# A nanobody against an Actinomycetes HIT domain-containing protein

Target sequence: MNPGHLLVIPRAHVADVGTDPVVSAAAMTRAAELAADLPAANVITSKGSAATQTVFHLHIHVVPRADGDGLPLPWTPQHNARTRTPMGDQQ

Starting nanobody, numbered sequentially along the chain: QVQLQESGGGLVQAGGSLRLSCAASGRTFDIYAMGWFRQAPGKEREFVATINQDDGSTYYTDSVKGRFTISRDNAKNTVYLQMNSLKPDDTAVYYCAADIIIVIGAPPGRYYNYWGQGTQVTVSS

Predicted structure:
């Protein structure tokens, strides 16, 4: 786990974010409080092996971000680079 | 889902004792750290005592050390607060709370997410 990365985990066993919305809401409230102390963050949870879930107990990741840290996300240019000119080339 | 119900409050003279109970419903009581808080009229809610789910270790705010004892009975899904040598300053609504969320990668802390309805304790002089 990278420095500054936080994991928010309910003590009760729930497999994923969809299993018990009341427990998920409590976990997300805590994640939001932690994220409020960060200038930038992604808050991420995964459900199912296709979404890369490997431990079937709810984890909410609070991932601190900085300019140029290189974390790929579904909408970042590296995700789309093979199919069209990146949007930044049009400046 | 956890629900918490406090009982045992009432009116007591200074120097007296009360025992508060907090009954929990649900299957997961033994995995939660449990705590007691209190709120006097016009004041912010303050921490009183906590008991760890793992090793049963306890922690108390300074104003109650030596007078109050927190304990738990996992077979009965109940946490207790034994209050001895009560003072008028102990007058408050007492709340039971559960810490149901773990945070890994941050300094340890208790984050109470489930709360009971409260029970009134009044200590007369």

All structures and binding changes here are computed predictions, not measurements.

## CDR3 along the target strand

The first variant combines I101V and I104M in the nanobody's CDR3. Ile101 rests on target Pro10, Ala26, Ala27 and Arg30, while Ile104 shares a backbone hydrogen bond with target Leu7 and touches Ile9. The predicted grip tightens, and this variant becomes the current lead. Val101 trades Ala26 for Val8 on the target, and Met104 adds packing on Leu7. Binder Asp54 also gains a salt bridge to target Arg11. Better hydrophobic fit may contribute, but neither change can be credited alone.

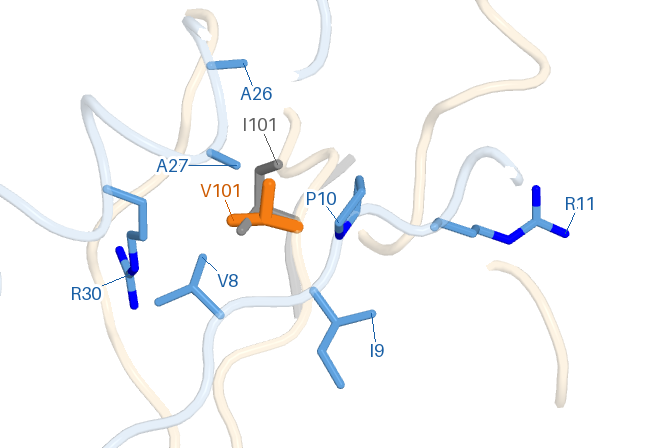
I101V near target Val8, Pro10, Ala27 and Arg30, with the old side chain gray, the new one orange and the target blue. Only one of the repeated predictions is pictured each time, with dashes for its possible hydrogen bonds; only those that persist from model to model count as bonds in the text.

Y111F removes the hydroxyl from binder Tyr111, which lies against target Arg30 and Glu33 and makes a backbone hydrogen bond to Arg30. The call for predicted binding is about flat, so the lead stays. Phe111 keeps all these contacts, suggesting that the ring suffices in this pose.

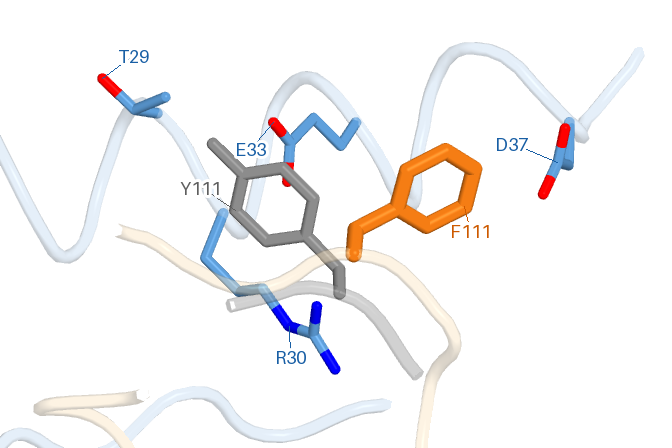
Y111F beside target Arg30, Glu33 and Asp37.

Next come I100Y and M104E. Binder Ile100 pairs its backbone with target Arg11 and touches Ala26, while Met104 lies on target Leu7 and Ile9. This sequence is predicted to bind more loosely and is dropped. Both new residues keep the old contacts, so the cause is unclear. A charged glutamate may be uncomfortable against two hydrophobic side chains, or tyrosine may be too bulky.

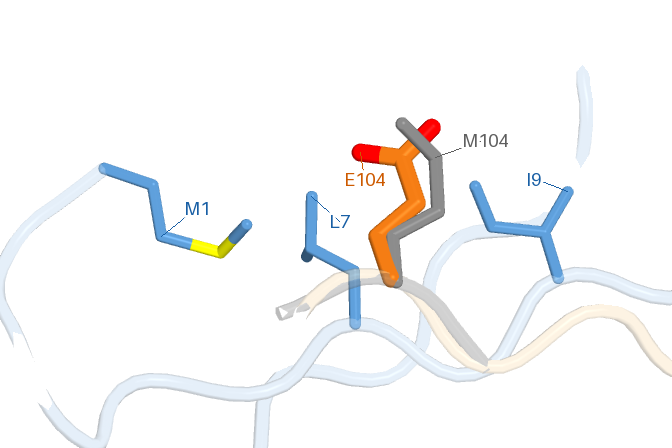
M104E near target Met1, Leu7 and Ile9.

## The helix face and the CDR1 edge

Y111L replaces the binder's ring over target Arg30 and Glu33 with a branched aliphatic group. Predicted affinity is far lower than the current lead's, and the model finds no dependable placement for the nanobody. Since phenylalanine is tolerated on this same lead, the flat aromatic face probably matters: it can lie along arginine and glutamate side chains in a way leucine cannot.

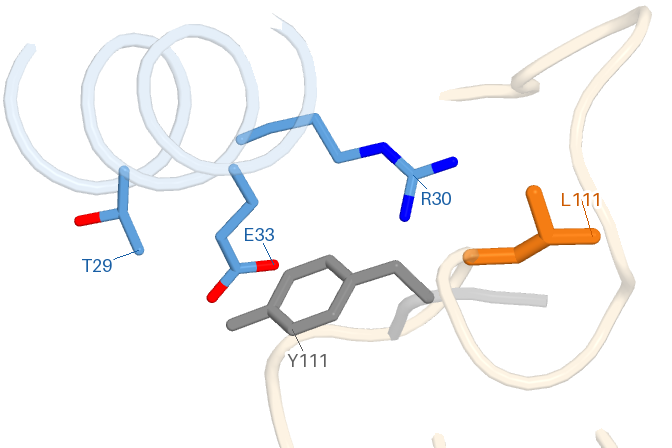
Y111L, laid onto the earlier pose, near target Thr29, Arg30 and Glu33.

R27V removes a CDR1 salt bridge to target Asp20, and Y111W enlarges the ring over target Arg30 and Glu33. Modelled engagement wanes sharply, leaving no trustworthy pose. The lost charge pair, an oversized ring or both could be responsible.

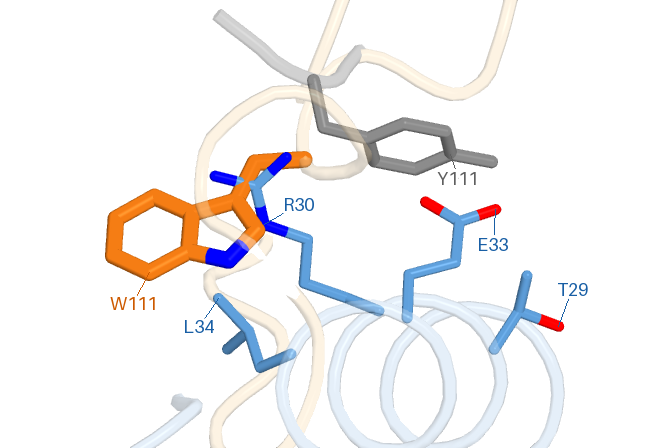
Y111W, laid onto the earlier pose, near target Arg30, Glu33 and Leu34.

R27N also alters the arginine paired with target Asp20, this time alongside N113Y, at a binder asparagine that only grazes target Ala26 and Arg30. The predicted grip loosens. Tyr113 packs on Ala26, but Asn27 finds no stable partner. Binder Gln1 and Tyr32 also let go of target Val22 and Arg11, respectively. The new packing may not make up for the missing salt bridge.

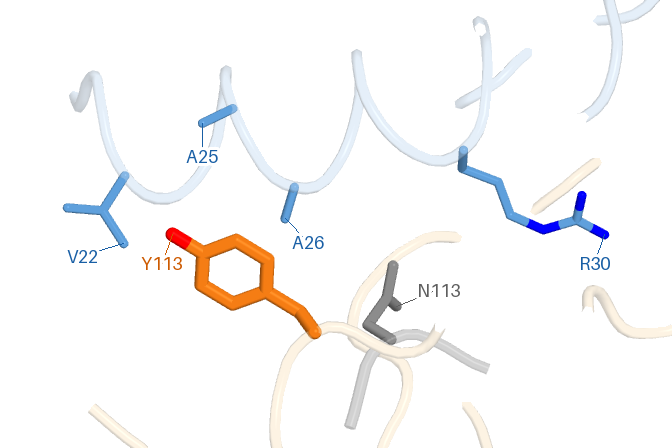
N113Y near target Val22, Ala26 and Arg30.

I102T and Y111Q put polar side chains at two CDR3 positions. Ile102 pairs its backbone with target Ile9, and Tyr111 covers target Arg30 and Glu33. The call for predicted binding is steeply down, with no reliable docking. Losing the ring would fit the leucine result, though threonine may contribute too.

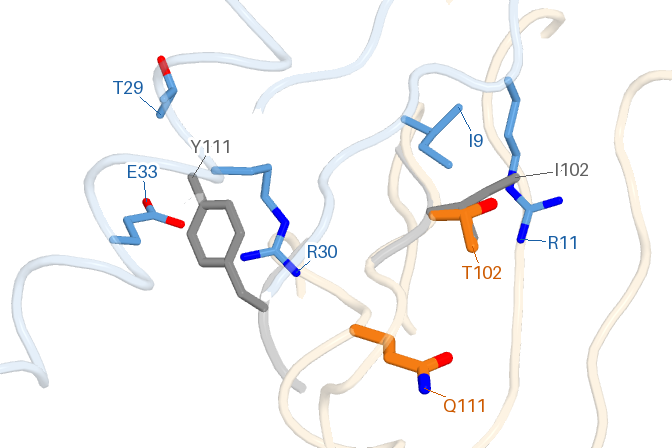
I102T and Y111Q with target Ile9, Arg11, Arg30 and Glu33.

Another variant joins V103H, G109S and Y111F. Binder Val103 touches target Arg30 and Leu34, Gly109 brushes Arg30, and Tyr111 lies over Arg30 and Glu33. This sequence is predicted to bind far more loosely, and its pose is uncertain. Y111F alone is neutral on this lead, so suspicion falls on the other two changes. Histidine adds polarity near Leu34, and serine may restrict a loop shape that glycine allows.

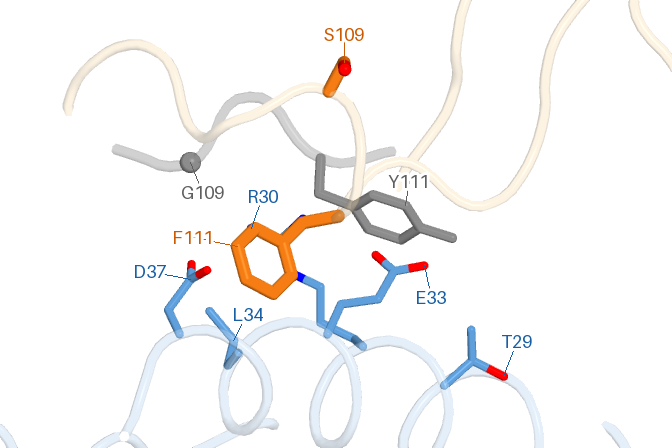
Y111F and G109S, laid onto the earlier pose, near target Arg30, Glu33, Leu34 and Asp37.

## Around target Arg11 and Arg30

I31L swaps isomers at a CDR1 position that makes only glancing contact with target Arg11. Predicted affinity is far below the current lead's, and no convincing complex emerges. So small a contact does not explain this. Isoleucine's branching near the backbone may help shape the loop.

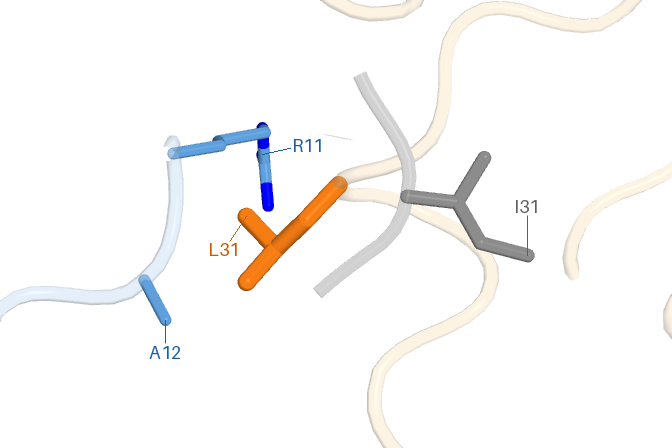
I31L, laid onto the earlier pose, beside target Arg11 and Ala12.

I100V trims one carbon from the binder residue that touches target Ala26 and pairs its backbone with Arg11. Modelled engagement intensifies, and this becomes the current lead, carrying Val100, Val101 and Met104. Valine keeps the backbone bond and gives up Ala26, while binder Arg27 gains packing on target Val22. The smaller side chain may let the surrounding loops settle more closely.

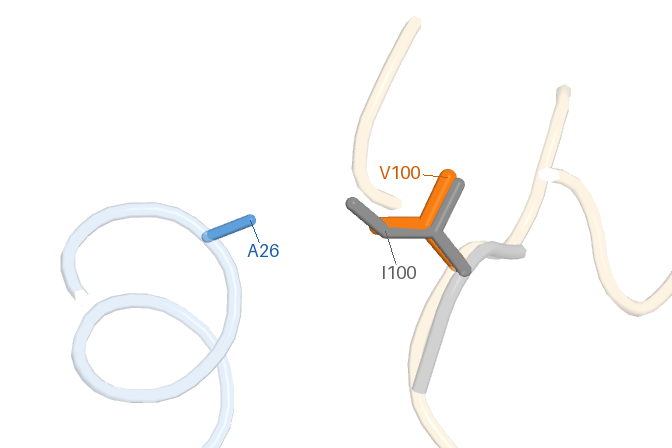
I100V beside target Ala26.

N113D puts a negative charge on binder Asn113, which in this lead hydrogen-bonds to target Arg30 and to the backbone of Ala26. The predicted grip loosens greatly. Asp113 forms a salt bridge with Arg30 but loses the Ala26 bond. Asparagine's amide can donate a hydrogen bond to a backbone carbonyl and aspartate's carboxylate cannot, which may outweigh the new charge pair.

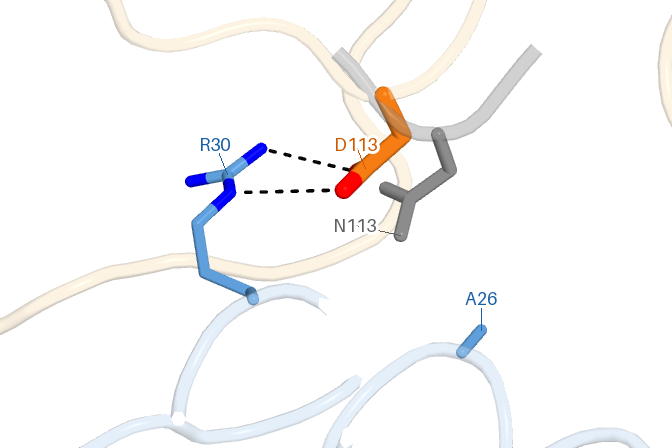
N113D near target Ala26 and Arg30.

D99Y, V101W and N113V all alter binder neighbors of target Arg30. Asp99 forms a salt bridge with it, Val101 sits between it and target Val8 and Ala27, and Asn113 bonds to it and Ala26. The call for predicted binding is far down, without a credible pose. Two polar anchors disappear and a large ring enters a site suited to smaller residues, so there are several possible causes.

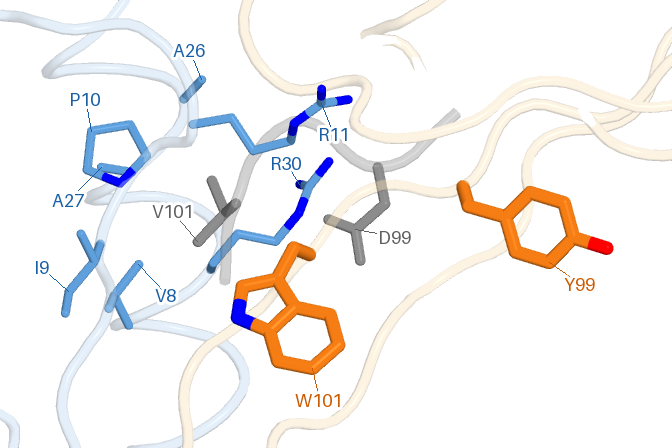
V101W and D99Y near target Val8, Pro10, Arg11, Ala27 and Arg30.

Y111F returns on the current lead, where binder Tyr111 now hydrogen-bonds to target Asp37 in addition to its Arg30 and Glu33 contacts. This sequence is predicted to bind more loosely. Phe111 keeps the packing but loses the Asp37 bond and the backbone bond to Arg30. The hydroxyl seems dispensable in the earlier pose and useful once it has a partner, a reminder that a change depends on its background.

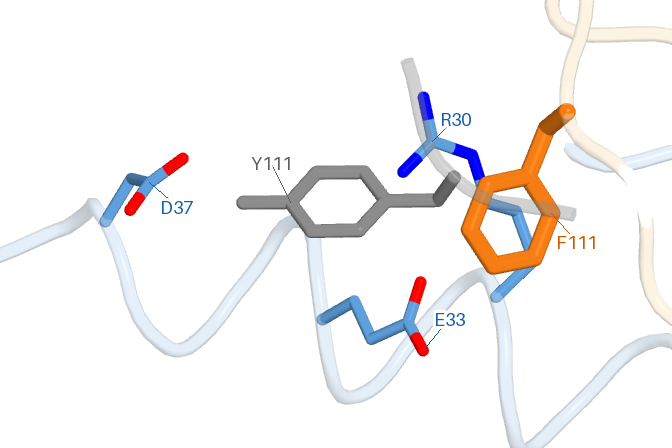
Y111F beside target Arg30, Glu33 and Asp37.

## CDR1 and CDR3 across the site

F29S, V101I and V103W arrive together. Binder Phe29 skims target Arg11, Val101 contacts target Val8, Ala27 and Arg30, and Val103 rests on target Arg30 and Leu34. Predicted affinity is higher than the current lead's, so all three changes carry forward.

Ser29 makes a backbone hydrogen bond to Arg11, the restored Ile101 adds Pro10, and neighboring Ile102 now packs on both. Trp103 has no consistent target contact. Binder Met104 loses its backbone bond to target Leu7, and Asn113 its bond to Arg30. Closer packing around Pro10 and Arg11 may outweigh these losses, but no single change is isolated.

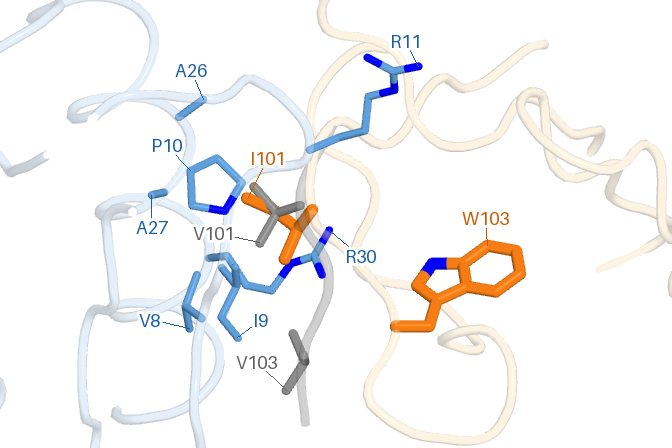
V101I and V103W with target Val8, Pro10, Arg11, Ala27 and Arg30.

R27P and R110G replace two binder arginines. Arg27 pairs with target Asp20 and touches Val22, while Arg110 pairs with target Asp37. Modelled engagement wanes severely, and the nanobody cannot be placed with confidence. Two salt bridges go at once, and proline and glycine may also disturb the loops.

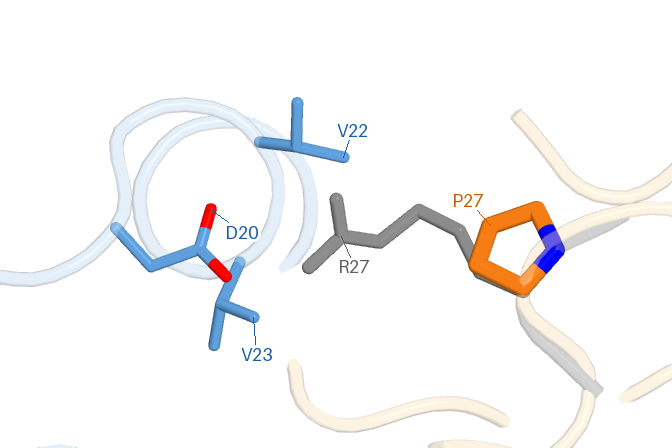
R27P, laid onto the earlier pose, near target Asp20, Val22 and Val23.

Y32L and D99L replace the binder's ring against target Arg11 and its salt bridge to target Arg30. The predicted grip loosens drastically, with no settled pose. Leucine offers an arginine neither an aromatic face nor an opposite charge, so either change could be costly.

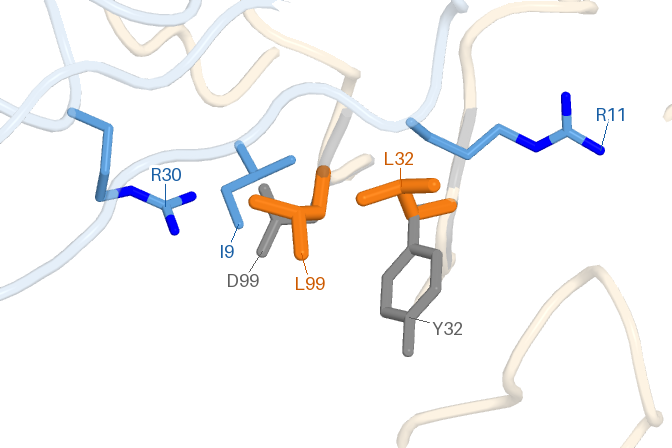
D99L and Y32L, laid onto the earlier pose, near target Ile9, Arg11 and Arg30.

N113D is tried on this lead too, where binder Asn113 bonds only to the backbone of target Ala26. The call for predicted binding is far down. Asp113 scarcely reaches Ala26, and a new contact between binder Asp30 and target Ala12 does not compensate. The Ala26 bond is lost in both N113D variants, supporting the need for a donor here.

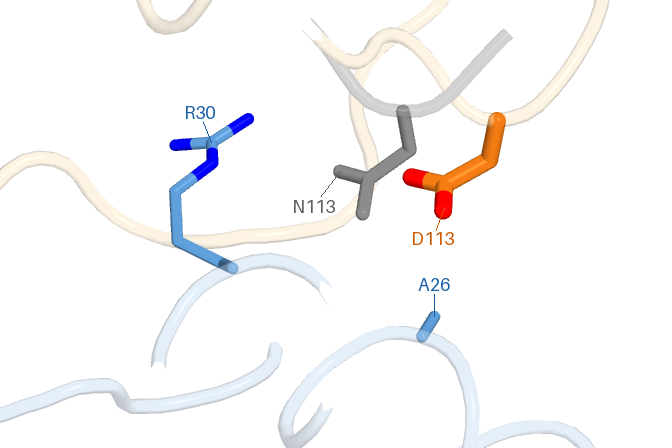
N113D with target Ala26 and Arg30.

## What the target wants

The best design carries F29S, I100V, V103W and I104M relative to the start. It is predicted to bind far better than the starting nanobody, with moderate confidence in the modelled interface.

Final sequence: QVQLQESGGGLVQAGGSLRLSCAASGRTSDIYAMGWFRQAPGKEREFVATINQDDGSTYYTDSVKGRFTISRDNAKNTVYLQMNSLKPDDTAVYYCAADVIIWMGAPPGRYYNYWGQGTQVTVSS

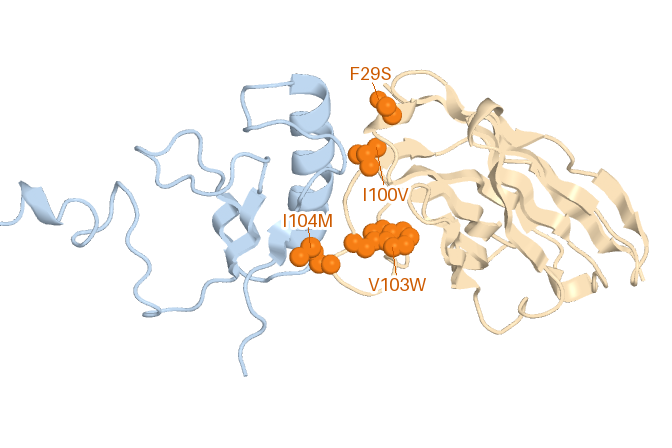
The final complex, with the target pale blue, the binder pale orange and side chains that differ from the start as orange spheres.

The predictions favor a CDR3 whose backbone pairs with target Arg11 and Ile9 through binder positions 100 and 102. Compact hydrophobic side chains suit this stretch: valine at 100, valine or isoleucine at 101 against target Val8, Pro10, Ala27 and Arg30, and isoleucine at 102. Along the helix, they favor binder Tyr111, with its ring over target Arg30 and Glu33 and a hydrogen bond to Asp37, and a neutral donor, Asn113, for the Ala26 backbone.

Complementary charges surround this core. Binder Arg27 and Arg110 meet target Asp20 and Asp37, while binder Asp54 and Asp99 meet target Arg11 and Arg30, and binder Tyr32 also lies against Arg11. No variant isolates these residues, so the case for keeping each is less direct.

The predictions argue most clearly against aspartate at 113, leucine at 31 or 111, and removing the Tyr111 hydroxyl once it reaches Asp37. Large rings at 100 or 101 and a charge at 104 also look unfavorable, though they appear only alongside other changes.